# A nanobody against a phage gp6-like head-tail connector protein

A tryptophan just short of the target's C terminus is the most distinctive residue of this site, offering a broad aromatic surface among charged neighbors. The target is a phage gp6-like head-tail connector protein, and the binder is a 121-residue nanobody. All structures and binding effects described here come from computation, not experiment.

Target sequence: MVNLNNSPVSLEEFKQHLRIFHDMQDSNLTTMLLAAVGSVEKFTGVDFAVDYKDNVPYQLKAAILLTAGRLFENPTDAMDGIPTVAQNLIRDFRWEK

Starting nanobody: QVQLVETGGGSVQAGDSLTLSCAASERNLDNYLLGWYRQVPGKEREPVAALRPRSGKANYADSVEGRFTISRDNAKNTMYLRMSSLKPEDTAVYYCAAKDLGNPPSNKWYWGQGTQVTVSS

A model of the two together, with the target as the first chain:
């Protein structure tokens, strides 16, 4: 199971993506980040707890950041789970093509 | 560069079982999506099963789920497709495949030469 200790994108990386430089929202941001990781795992079939431990492909990291960023900006948007741009970046990681 | 060699194809009767093997030249396939594809003449190659070596996670086409099992023997660097309850519609050339999903990932697929499976009714 993915948690902050083994996340392919760190909380600090996500905060930099959002340009947030304080710690007051860390709990909420962690929830959004880990939800985004879960959505990308569901879409691709990748298991980030064991796959890519030290060398996560940039396309996967970008998709996680885009997905988590959408959750941050639109907290009530539950459609699809992953933005179309993010889906296109990571489609090749899916088993079916 | 990955070289893949399939063995185990042949002719069987409907309801029989058959196991295909795929020997790989590359020892470290941990960042590859491994799989089996099949092709009937005149049709596009279609996915059958896939395996992620680190997690052991397997996926199957709906048409073979419950009948086929993909597995790997890390010590022998060999991937397997155990096919049971075979049907005439499973008749095809079966290809072993590996796709490099490293960092950076390549769009390159590595294919074996194919092995014929024929299922008679």
């Amino acid at each position: 199971m993915v948690n902050l200790n083994n996340s392919p994108v760190s909380l600090e990386e996500f905060k930099q993506h959002l340009r947030i430089f304080h710690d007051m929202q860390d709990s909420n941001l962690t929830t959004m980040l880990l939800a985004a990781v879960g959505s990308v795992e569901k879409f691709t079939g990748v298991d980030f707890a064991v796959d890519y431990k030290d060398n996560v492909p940039y396309q996967l990291k970008a998709a996680i950041l885009l997905t988590a960023g959408r959750l941050f900006e639109n907290p009530t948007d539950a459609m699809d789970g992953i933005p179309t741009v993010a889906q296109n970046l990571i489609r090749d990681f899916r088993w079916e093509k | 560069q990955v070289q893949l060699v399939e063995t185990g194809g042949g002719s069987v009767q409907a309801g029989d079982s058959l196991t295909l093997s795929c020997a790989a030249s590359e020892r470290n396939l941990d960042n590859y999506l491994l799989g089996w594809y099949r092709q009937v003449p005149g049709k596009e190659r279609e996915p059958v099963a896939a395996l992620r070596p680190r997690s052991g996670k397997a996926n199957y086409a709906d048409s073979v789920e419950g009948r086929f099992t993909i597995s790997r023997d890390n010590a022998k660097n060999t991937m397997y497709l155990r096919m049971s309850s075979l049907k005439p519609e499973d008749t095809a050339v079966y290809y072993c495949a590996a796709k490099d999903l490293g960092n950076p990932p390549s769009n390159k697929w590595y294919w074996g030469q194919g092995t014929q499976v024929t299922v008679s009714s």

Numbering is sequential along each chain, with no antibody scheme applied. At the outset, binder L33, P47, A50 and N59 surround that tryptophan, target W95. CDR2 meets the target between T44 and D51, while CDR3 runs from target Y52 and P57 across to D92 and F93. Each candidate carries swaps in the binder and is compared with the parent, the best design up to that point.

## The three CDRs

For G102N, the bottom line is essentially unchanged predicted binding, and the parent stays. This CDR3 glycine only grazes target P57, and asparagine finds no lasting partner, so its amide appears to add nothing.

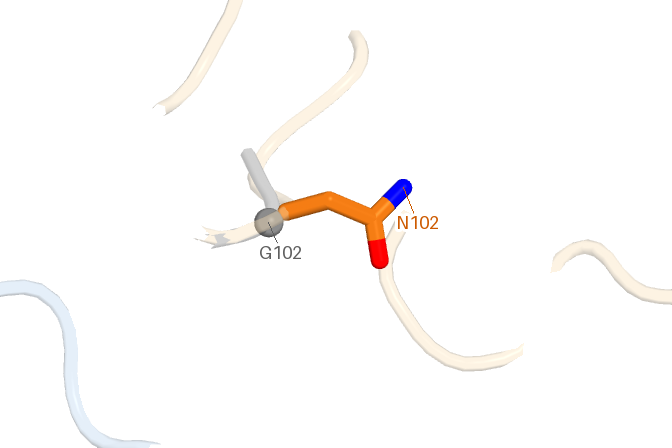
G102N, with no target residue near enough to draw; close-ups show old side chains in gray, new ones in orange and target residues in blue. Throughout, dashed lines are the polar contacts of just the one model drawn; the text counts only contacts that most of the models share.

According to the model, R54Y likely has little effect on binding, and it is not adopted. The CDR2 arginine rests against target V50 and D51, whereas tyrosine merely brushes target D51 and Y52. In CDR3, N103 loses its hydrogen bond to the target V56 backbone and P105 leaves target Q59. These contacts seem dispensable.

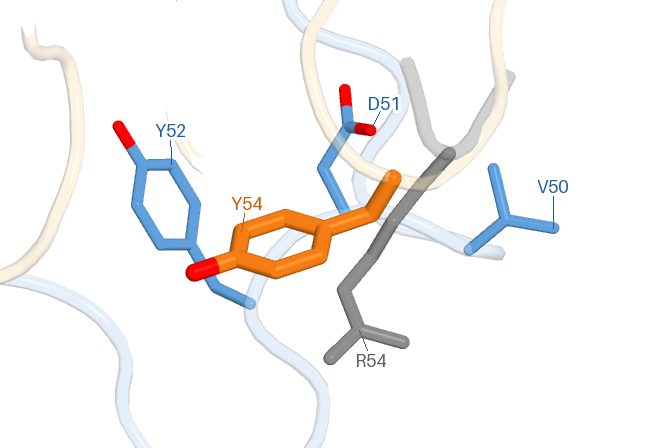
R54Y beside target V50, D51 and Y52.

Making R52K lowers predicted binding, so arginine stays. From CDR2, it hydrogen-bonds to the backbone of target T44, G45 and F93 and lies against G45 and V46. With lysine, the complex cannot be modelled reliably. Positive charge alone is evidently insufficient: a flat guanidinium can bridge separate backbone carbonyls in a way that lysine's compact amine probably cannot.

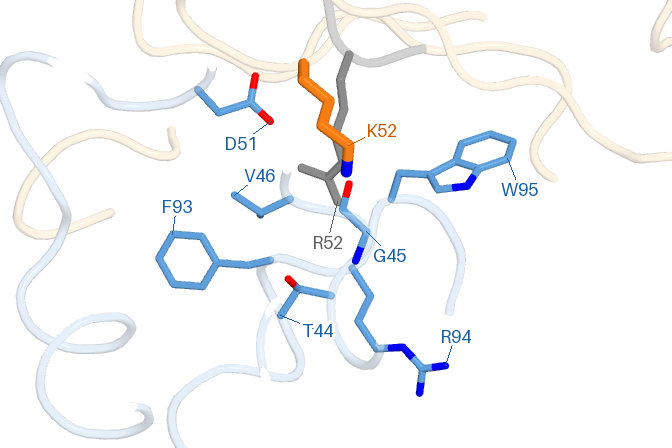
R52K among target T44, G45, V46, D51, F93, R94 and W95.

The result for K99P is poorer predicted binding, and the swap is dropped. This CDR3 lysine forms a salt bridge with target D92 and a hydrogen bond to its backbone. Proline can supply neither and may also distort the loop; the candidate's placement is uncertain.

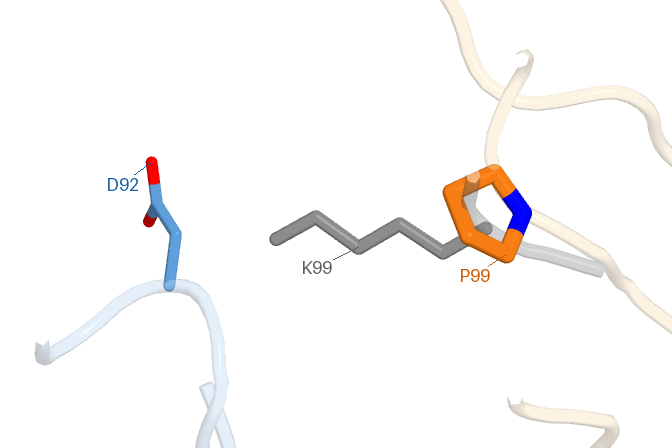
K99P near target D92, with the variant overlaid on the parent's pose.

The model suggests that N31S enhances binding, and this candidate becomes the parent. The CDR1 asparagine skims target Y52, while serine makes no persistent contact. Elsewhere, binder K57 gains a salt bridge to target D47, and binder N59 settles against target G45 and bonds to its backbone. Binder L101 loses its backbone hydrogen bond to target Y52, and N103 lets go of target N55. The benefit is probably indirect, with the smaller residue allowing CDR2 to seat differently.

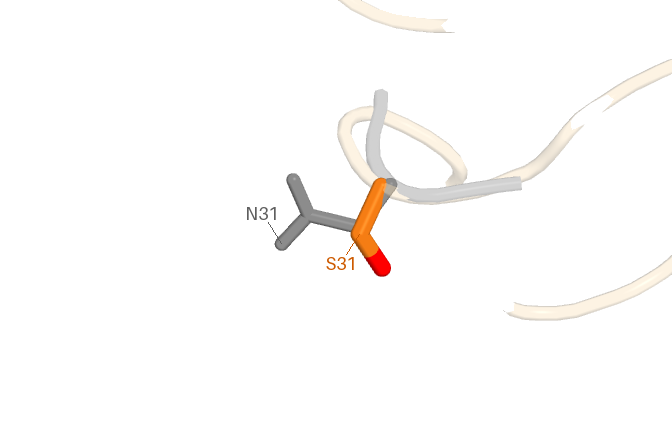
N31S, with the old binder overlaid on the new pose and no target residue near enough to draw.

## CDR2 and its partners in the other loops

With N59G+P104R, predicted binding falls sharply, and the parent is retained. Binder N59 touches target G45 and W95 and bonds to the G45 backbone, while P104 in CDR3 only grazes target Q59. The candidate has no dependable pose. Glycine removes a well-engaged amide and arginine replaces a rigid proline, so either could be responsible.

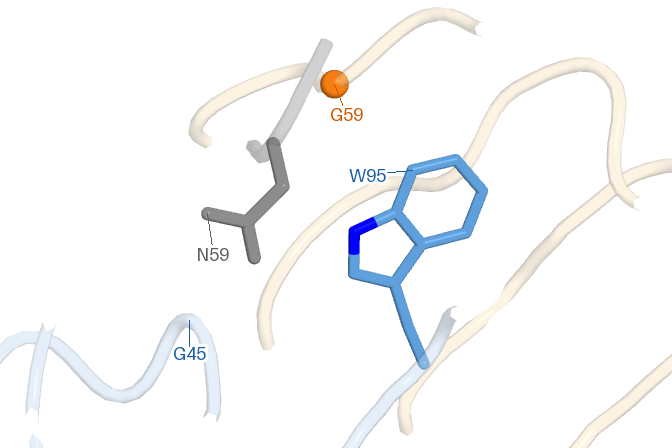
N59G beside target G45 and W95.

L33S+S55K comes out with much poorer predicted binding and is discarded. In the parent, L33 of CDR1 covers part of target W95, and S55 of CDR2 sits against target V50 while hydrogen-bonding to D51. No convincing complex emerges after the swaps. Serine offers the tryptophan little hydrophobic surface, and lysine may be too long for its niche despite the nearby acid, but the effects cannot be separated.

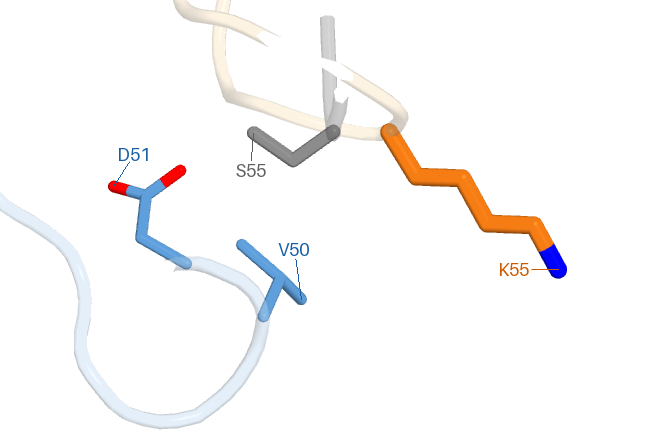
S55K beside target V50 and D51.

By the model's account, S55V+P104G greatly diminishes binding, so neither swap is kept. Valine lacks the hydroxyl that binder S55 offers target D51, and glycine may loosen CDR3 where proline lightly meets target Q59. The binder's position is again unresolved, leaving both explanations open.

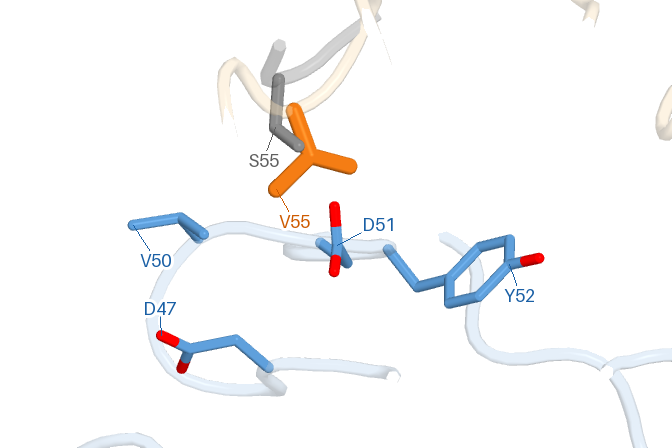
S55V near target D47, V50, D51 and Y52, with the variant overlaid on the parent's pose.

## CDR3 along target Q59, D92 and F93

Introducing L101V+N107Y leaves predicted binding about level, and the parent stands. Both positions start with only marginal contacts. V101 now bonds through its backbone to target Y52 and leans on F93, and Y107 lies against target D92 and F93. Binder R52 gains bonds to the target T44 and G45 backbone, but its salt bridge to D51 reduces to simple contact. The binder's K57 salt bridge and N59 hydrogen bond also disappear, so gains and losses plausibly cancel.

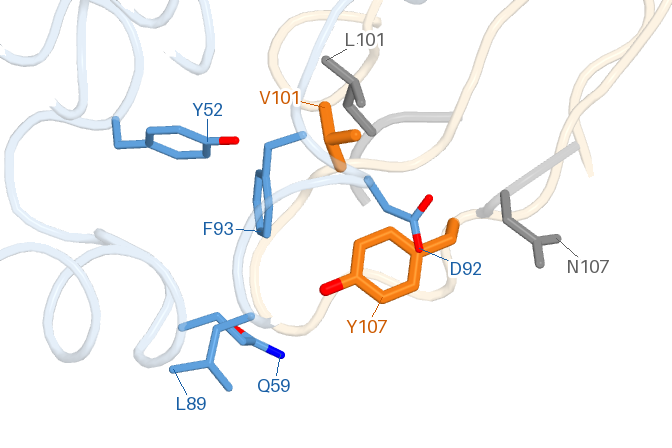
L101V+N107Y near target Y52, Q59, L89, D92 and F93.

The upshot of P104A is weaker predicted binding, and it is not taken forward. Alanine gives up proline's faint contact with target Q59. Binder L101 recovers its backbone bond to target Y52, but binder N59 detaches from target G45. A change in CDR3 shape may thus be felt across the interface.

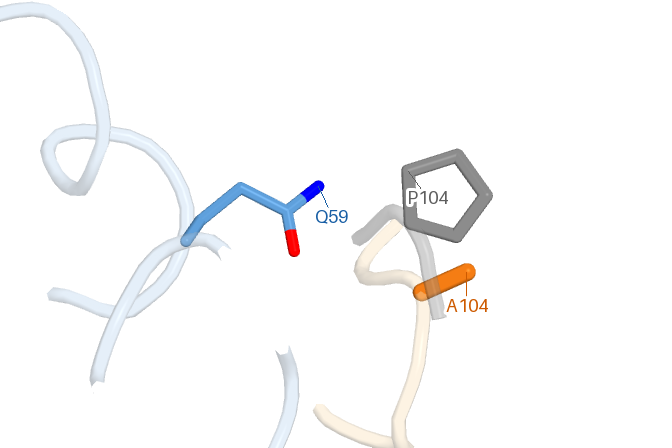
P104A near target Q59.

The model indicates that P105S severely weakens binding, so proline remains. Its ring nestles against target D92 and F93, whereas the serine candidate cannot be placed with confidence. Proline provides both a nonpolar surface and backbone restraint, and serine probably sacrifices both.

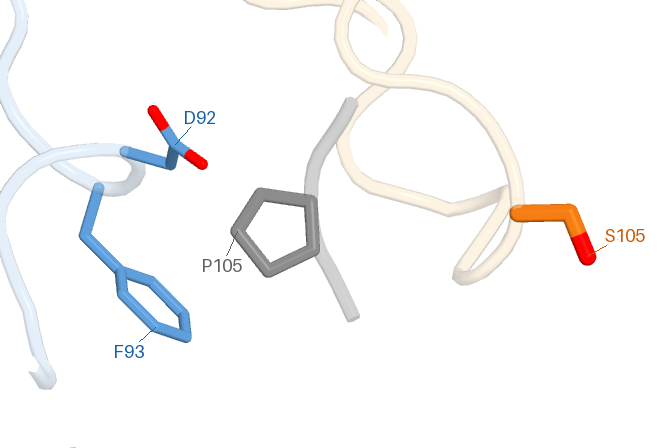
P105S near target D92 and F93, with the variant overlaid on the parent's pose.

Making P53V+P104F raises predicted binding, and both swaps pass into the new parent. In CDR2, valine loses proline's slight contact with target D51; in CDR3, phenylalanine only brushes target Q59, as proline does. The binder's framework Y37 shifts its hydrogen bond from the backbone of target W95 to that of K97, and also rests against K97. Binder R52 gains a bond to the target T44 backbone but loses packing against G45, and the K57 salt bridge goes. The gain may reflect this resettling, and neither swap can be credited alone.

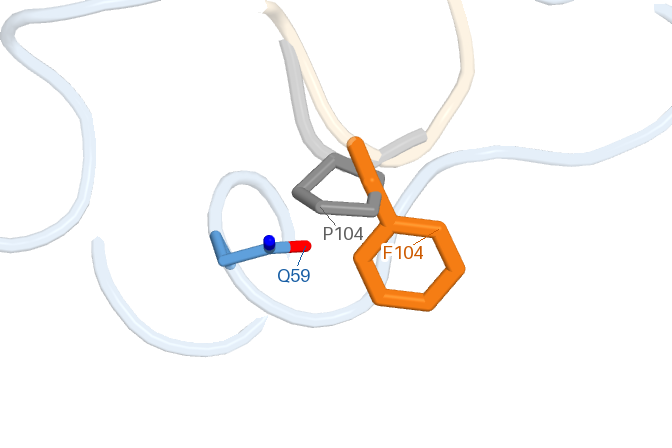
P104F near target Q59.

For P105A, the verdict is far poorer predicted binding, and the parent holds. The proline's fit against target D92 and F93 gives way to an indeterminate pose. Since nonpolar alanine fails as serine does, the ring's shape or rigidity probably matters more than polarity.

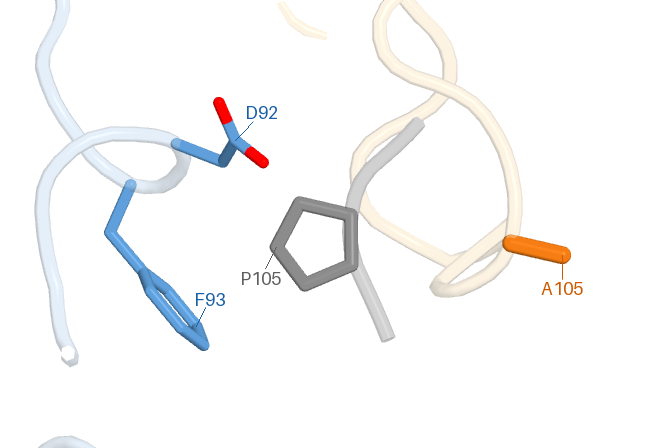
P105A near target D92 and F93, with the variant overlaid on the parent's pose.

## CDR3 from target Y52 to the C-terminal tail

In the model, N103L+W109Y strongly diminishes binding, and the pair is set aside. Leucine keeps the asparagine's contact with target P57 and adds N55. Tyrosine, however, gives up the tryptophan's hold on target K97 and only skims W95 and E96. Binder Y37 also releases target K97, and L101 leaves target F93. The smaller ring may support the tail less well, although N103L could contribute.

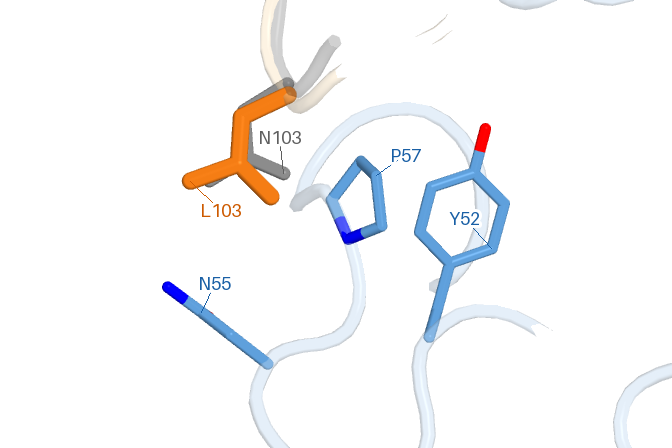
N103L beside target Y52, N55 and P57.

With L101I, predicted binding goes up, and isoleucine is carried forward. Both residues bond through their backbone to target Y52 and press against F93, so the contacts do not explain the gain. Isoleucine's branch near the backbone might improve the fit or steady the loop.

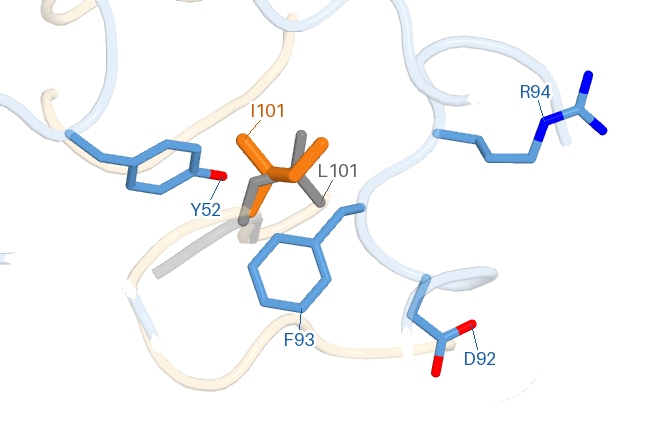
L101I among target Y52, D92, F93 and R94.

N107G yields much weaker predicted binding and is not retained. Asparagine and glycine alike hardly reach target D92. Binder K99 gains a bond to the target R94 backbone and F104 closes on target Q59, but binder N59 loses target G45 and I101 loses target F93. Since tyrosine is tolerated here alongside L101V, glycine's flexibility is a plausible cause.

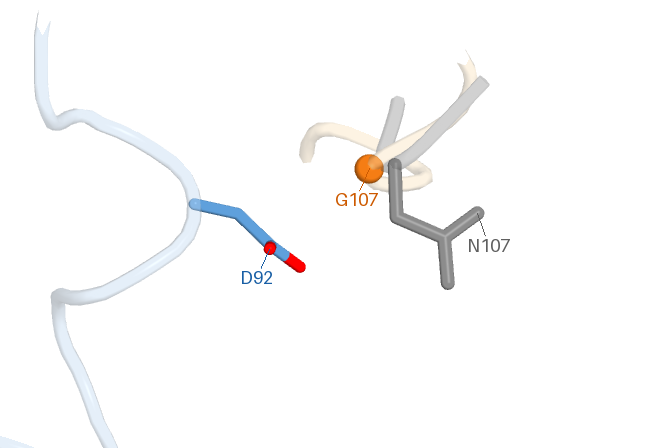
N107G near target D92.

The model finds that K99M likely weakens binding greatly, so lysine stays. Methionine cannot reproduce its hydrogen bond to the target D92 backbone and lies against target K97 instead, while the binder's framework Y37 and W111 lose hold of that residue. Together with K99P, this suggests a need for lysine's charged, hydrogen-bonding tip.

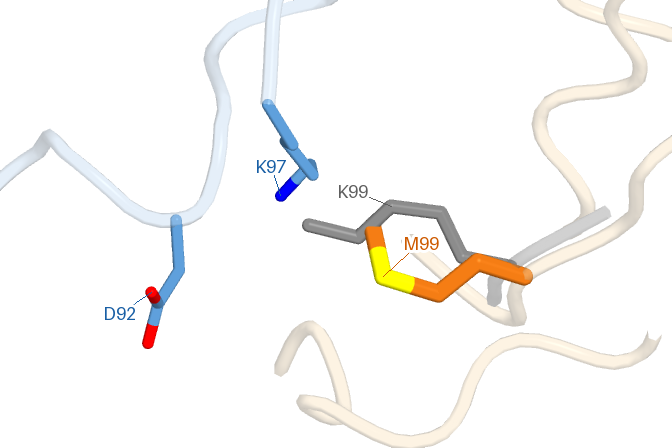
K99M near target D92 and K97.

## The assembled interface

The best design carries N31S+P53V+L101I+P104F. It is predicted to bind far better than the starting nanobody, with a confidently modelled interface.

Final nanobody: QVQLVETGGGSVQAGDSLTLSCAASERNLDSYLLGWYRQVPGKEREPVAALRVRSGKANYADSVEGRFTISRDNAKNTMYLRMSSLKPEDTAVYYCAAKDIGNFPSNKWYWGQGTQVTVSS

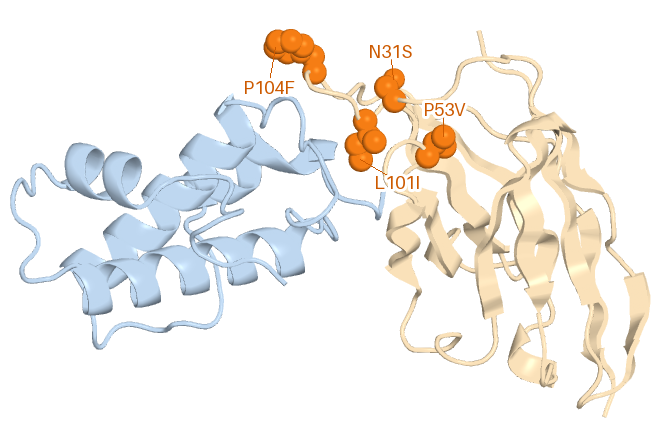
The final complex, with the target in pale blue, the binder in pale orange and side chains that differ from the start as orange spheres.

## What the target wants from a binder

The predictions favor a binder that reaches the target's exposed backbone with polar side chains: arginine at 52 for target T44 and F93, lysine at 99 for target D92, and asparagine at 59 for target G45. Around target F93, they favor proline at 105 and isoleucine at 101.

Binder L33, P47, A50 and N59 enclose target W95, while Y37, W109 and W111 hold target K97, and the small hydroxyl of binder S55 suits target D51. Support for these positions comes from modelled contacts and, for some, paired swaps. Serine at 31 and the combination of valine at 53 with phenylalanine at 104 are also favored, apparently through their influence on seating.

The swaps to avoid are lysine at 52, proline or methionine at 99, alanine at 104, serine or alanine at 105, and glycine at 107. Binder positions 54 and 102 appear more forgiving, but a new local contact is no assurance of better predicted binding when contacts elsewhere give way.